A surface crowded with lysine and arginine poses a double problem: each side chain ends in a water-loving positive charge but carries it on a flexible, greasy stalk. Such is this site on the periplasmic divalent cation tolerance protein from Elusimicrobiota, faced here by a 92-residue helical minibinder. All structures and binding effects below are computed predictions, not experimental measurements.

Target: MNFLTVFVTVPNLKTANKITDIVLKNKLCACVSVLKNADSYYWWKNKITRSREALLIMKTSRKNFRKLEKQIKDVHPYEVPEIVSFKIDKASKDYLNWIKKYAG

Starting binder: GLERLRRQLREVERRLEGLYRQLNAFDRIEDRLEEQIEAYLASGEDEKAAAVARELAAVEAREEPVFAQVDRPADIDSYLTRRIKKLEAALQ

Here is the predicted structure of the unmutated complex.
């Protein structure tokens, strides 16, 4: 079974809390870590734009990604939210079993 | 109209349900093979563990096309869900 770390960028903590509640209650991920006070710099309408955001880091199974993505998009205020996954190359067996138990 | 979109949504959700059932079945097979590998390694039966590991790799290779088949129906599901929500809101 393959596992993912998923990064989601949100504009504020209200959105972070709403997403966290939904994805955990629906067992779409095993955990959500919230990193506050991110400064995002990005291209928008041919200009470099800066925004203060928060970063959510989630752990889940690969097969959950599309369901997770759909639930996040449903409540995310952006038309094209940042939802990016990374395959977990290695982790302890106990840690992977824990992800599997709560998001497998 | 709205009823046609709802029918299309139900059809794509049935397709996804079938694909997820296949992925769940692959997980159960992989779990069993992983347990066998661990048991053979624990008893020092390295050649038997290697044979099961090759079987596990073959199962994982068969699973990859199923993951690839999820992407398009998942995109259609998201599109139809959003469009139906917008039309329902406009009719309220």

Residues belong to the binder unless marked as the target's. Each round is built on and compared with the reference, the best design so far, which is initially the starting binder.

## Round 1: A39G

On this prediction, A39G would make binding no different. Neither alanine nor glycine at this helix 1 position holds a contact with the target, so the methyl group seems dispensable. The swap is not kept.

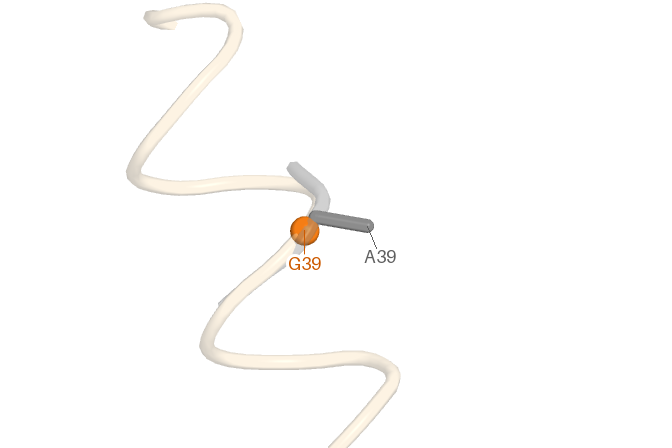
A39G, with no target residue near enough to draw; close-ups show old side chains in gray, new ones in orange and target residues in blue. Only one of the repeated predictions is pictured each time, with dashes for its possible hydrogen bonds; the text counts only contacts that most of the models share.

## Round 2: D31T, E35Q, E38D

The D31T, E35Q, E38D variant may well bind as tightly as the reference, by the prediction. Thr31 replaces a salt bridge to target Lys100 with a hydrogen bond and packing, Asp38 preserves the bridge to target Lys93, and position 35 stays unengaged. The reference stands.

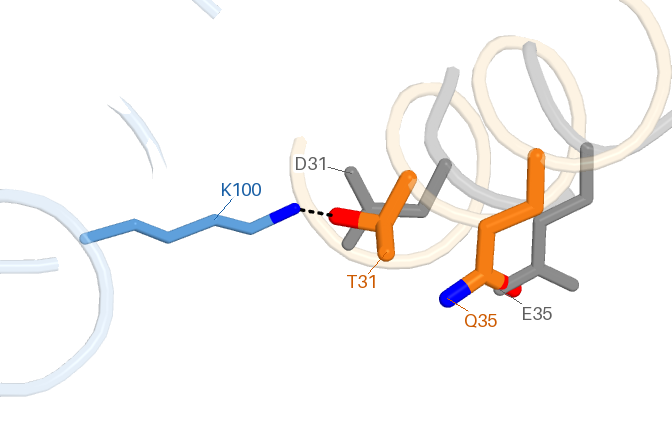
D31T and E35Q with target Lys100.

## Round 3: F67W

The F67W variant is predicted to bind far less strongly. Tryptophan, like Phe67 on helix 2, lies against target Arg62 and Lys63, but Val70 and Asp75 lose hold of target Arg66. Tyr20 moves from target Lys67 to target Lys63, and Lys86 gains a bridge to target Glu79. The larger ring probably shifts the whole fit, and it is dropped.

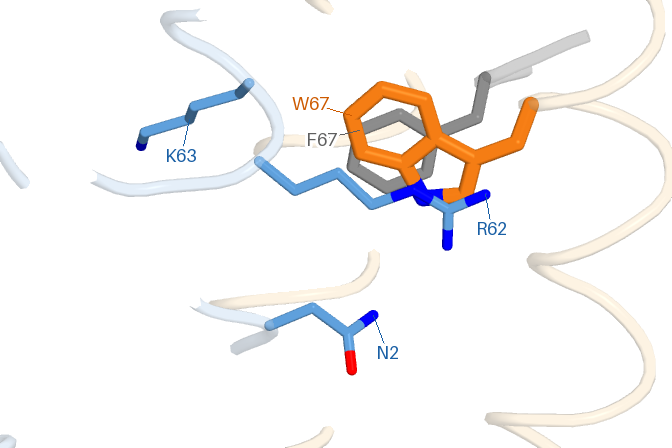
F67W with target Asn2, Arg62 and Lys63.

## Round 4: E30K, E34Q, F67L

With E30K, E34Q and F67L, much of the predicted affinity is lost. The variant cannot be placed reliably, so its contacts are unknown. Glu30 and Glu34 only graze target Met1 in the reference, which makes losing the Phe67 ring a suspect, although reduced negative charge could also hurt against this basic site.

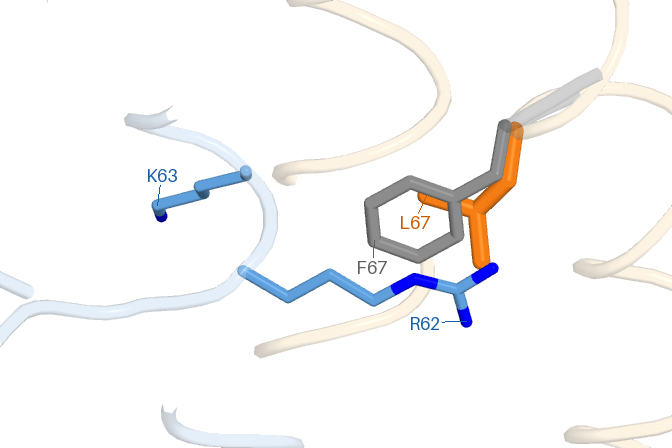
F67L overlaid on the reference pose, with target Arg62 and Lys63.

## Round 5: E30W, E64S, R82Q

The E30W, E64S, R82Q form grips less tightly in the model. Ser64 gives up the salt bridge to target Arg62, Gln82 loses the hydrogen bond to the backbone of target Lys73, and Trp30 merely brushes target Met1, as glutamate does. Either lost interaction could be responsible.

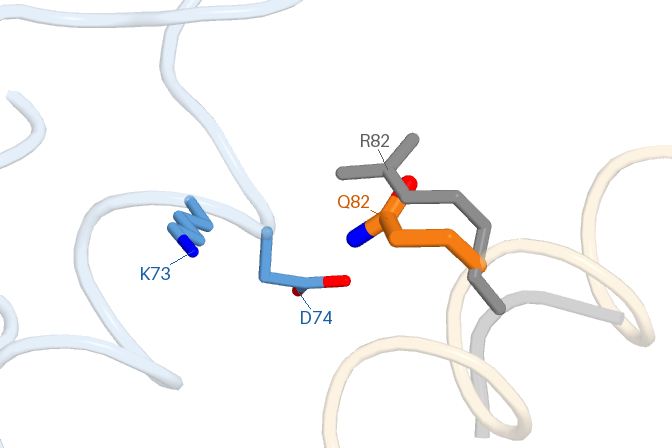
R82Q with target Lys73 and Asp74.

## Round 6: E38Q, F67V, D71F

With E38Q, F67V and D71F built in, the binder is expected to be a far looser partner. No dependable pose emerges. The swaps remove the acids paired with target Lys93 and Arg66 along with the ring at 67, so blame cannot be divided.

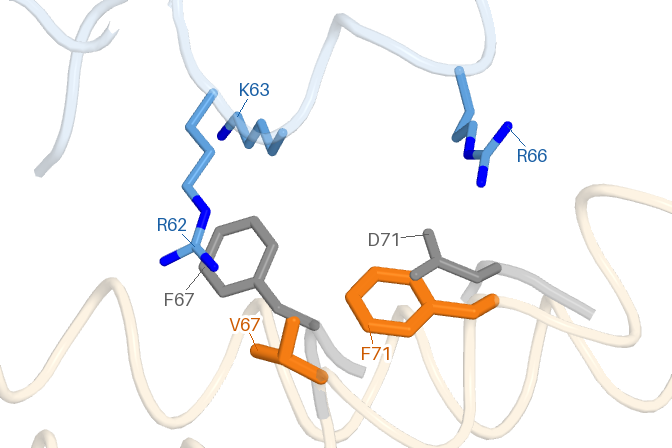
D71F and F67V overlaid on the reference pose, with target Arg62, Lys63 and Arg66.

## Round 7: D27F

On this prediction, D27F would make binding far weaker. Asp27, on helix 1, rests against target Met1 and forms a salt bridge with target Lys63, whereas the variant has no trustworthy placement. Phenylalanine cannot pair with that charge and may also be too bulky.

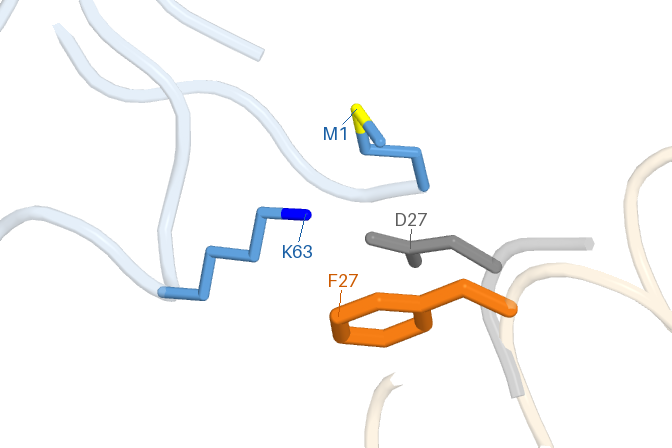
D27F overlaid on the reference pose, with target Met1 and Lys63.

## Round 8: E64D, F67M, D71E

The E64D, F67M, D71E variant is predicted to bind far less tightly than the reference. Yet both acids keep their bridges, to target Arg62 and Arg66 respectively, and Met67 still meets target Arg62 and Lys63. Only the packing of position 71 against target Arg66 disappears, so the contacts explain little of so large a drop.

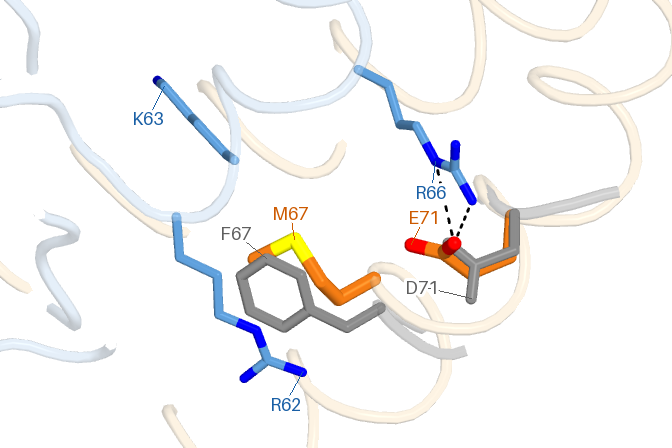
F67M and D71E with target Arg62, Lys63 and Arg66.

## Round 9: N24W

The N24W variant, as modelled, binds far less strongly. Asn24 on helix 1 hydrogen-bonds to target Lys63, while tryptophan only leans on it. Bulk apparently cannot substitute for a small polar partner here.

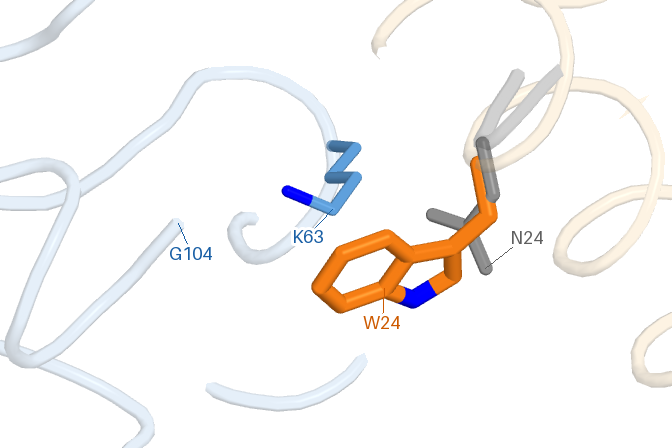
N24W with target Lys63 and Gly104.

## Round 10: V70D

As a result of V70D, computed affinity falls sharply. Val70 on helix 2 sits against target Arg66, and the variant finds no convincing pose. An acid beside arginine sounds attractive, but valine probably covers the hydrocarbon stalk, where a carboxylate would shed water with little return.

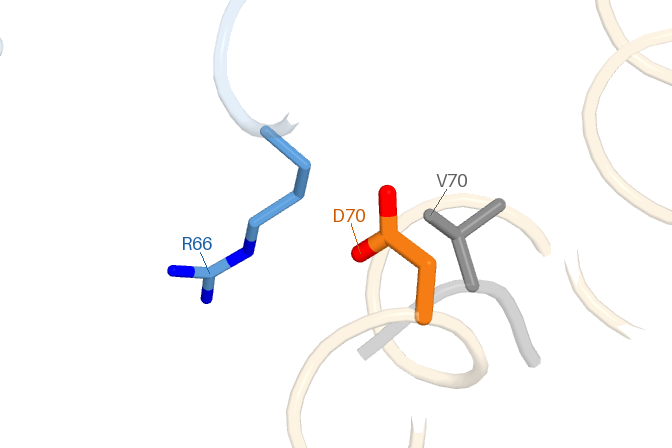
V70D overlaid on the reference pose, with target Arg66.

## Round 11: D31T

The D31T form is predicted to grip about as tightly. As in round 2, a hydrogen bond and packing replace the salt bridge to target Lys100, suggesting that charge is optional at 31. The starting binder remains the reference.

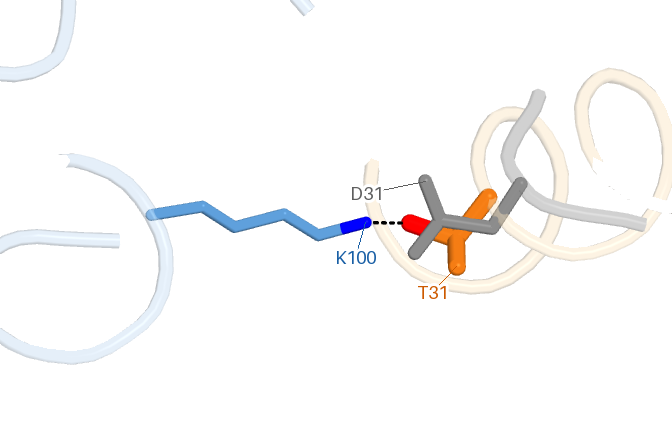
D31T with target Lys100.

## Round 12: P73L

With P73L engineered in, the target is expected to find the binder a tighter partner. Neither residue steadily touches the target, and the contacts offer no explanation: Asp75 even loses its bridge to target Arg66, and Thr81 its packing against target Lys70. Proline interrupts helical hydrogen bonding, so leucine may make helix 2 more regular. This variant becomes the reference.

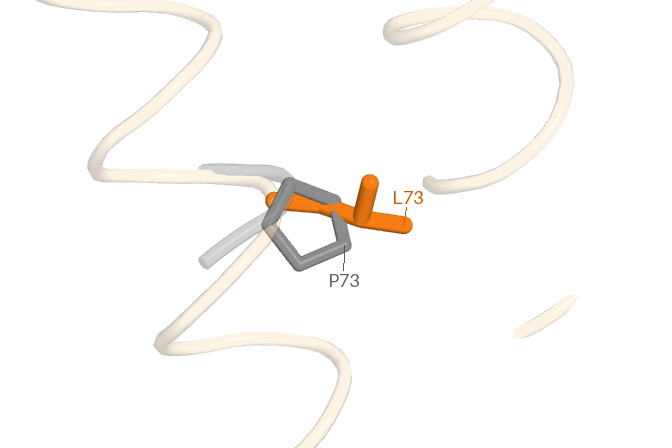
P73L, with no target residue near enough to draw.

## Round 13: L23M, E64S, R82F

On this prediction, L23M, E64S and R82F together would weaken binding. Before and after, position 23 only skims target Lys63, and position 82 target Glu79. The clear change is the lost bridge from Glu64 to target Arg62, which, as in round 5, implicates E64S without isolating it.

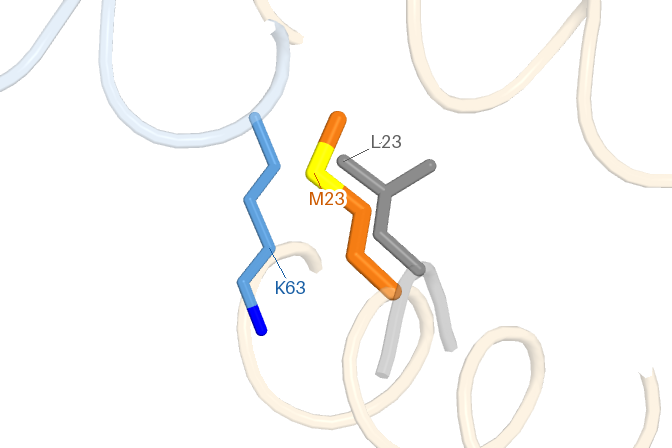
L23M with target Lys63.

## Round 14: L23A, E38M, F67W

The L23A, E38M, F67W variant is computed to bind far less tightly than the reference. Its placement is too uncertain to read contacts from. Round 3 suggests F67W could suffice, though trimming Leu23 and removing the acid facing target Lys93 may contribute.

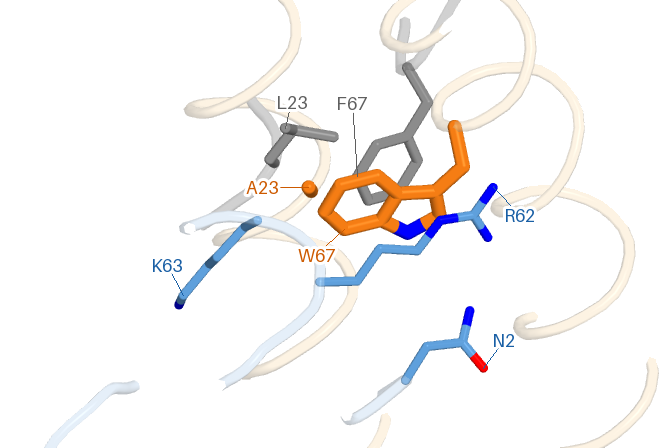
F67W and L23A with target Asn2, Arg62 and Lys63.

## Round 15: D31N

The D31N variant probably binds about as strongly, according to the model. Asparagine exchanges the salt bridge to target Lys100 for a hydrogen bond, so a neutral polar group again seems sufficient. The reference is unchanged.

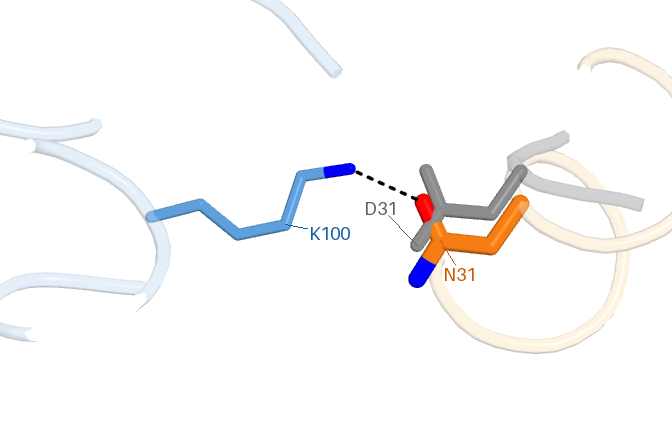
D31N with target Lys100.

## Round 16: A68M

With A68M, predicted affinity is neither gained nor lost. Position 68 on helix 2 makes no lasting contact either way. Elsewhere, Leu23 settles against target Lys63 while Thr81 loses its hydrogen bond to target Lys70, perhaps an even trade. The swap is left behind.

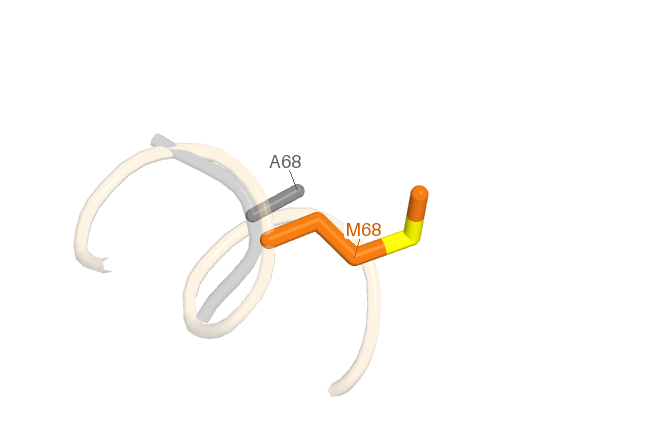
A68M, with no target residue near enough to draw.

## Round 17: G18P, D31N, E38D

The G18P, D31N, E38D form grips more tightly in the model. Position 18 stays off the interface, Asn31 replaces the bridge to target Lys100 with a hydrogen bond and packing, and Asp38 keeps the bridge to target Lys93. Leu23 and Asp27 gain packing against target Lys63 and Glu34 gains a bridge to target Lys100, while Thr81 loses its hydrogen bond to target Lys70.

D31N alone and E38D in round 2's combination make little difference, so Pro18 may be bending helix 1 into a closer fit, but no variant isolates it. All three swaps are kept.

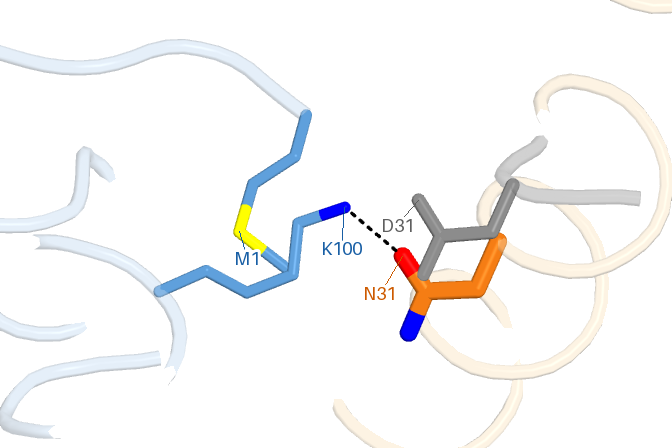
D31N with target Met1 and Lys100.

## What this target wants

The best design overall carries G18P, D31N, E38D and P73L. It is predicted to bind better than the start, through a confidently modelled interface.

Final binder: GLERLRRQLREVERRLEPLYRQLNAFDRIENRLEEQIDAYLASGEDEKAAAVARELAAVEAREEPVFAQVDRLADIDSYLTRRIKKLEAALQ

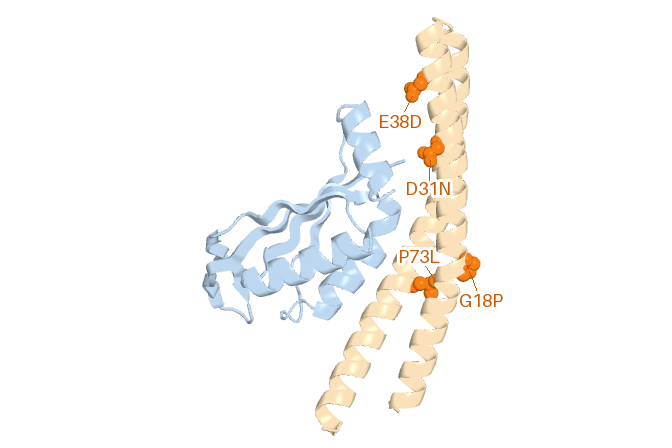
The final complex, with the target pale blue, the binder pale orange and side chains that differ from the start as orange spheres.

The predictions favor a closely fitted nonpolar patch surrounded by acidic and polar groups. On helix 2, that means phenylalanine at 67 against target Arg62 and Lys63, and a small hydrophobe, Val70, against target Arg66. On helix 1, target Lys63 is best served by compact polar partners, Asn24 and Asp27. Glu64 and Asp71 seem worth keeping opposite target Arg62 and Arg66, though that evidence comes from combined swaps. Tyr20 on target Lys67 and Asp77 on target Lys70 also line the interface but are untested.

The edge is more forgiving: position 31 accepts aspartate, threonine or asparagine, and 38 either acid. The predictions disfavor large aromatics at 24 and 27, an acid at 70, and every variant that replaces Phe67. They also suggest looking at helix shape away from the contacts, with no blanket rule on proline, since one gain follows its removal and the other accompanies its introduction.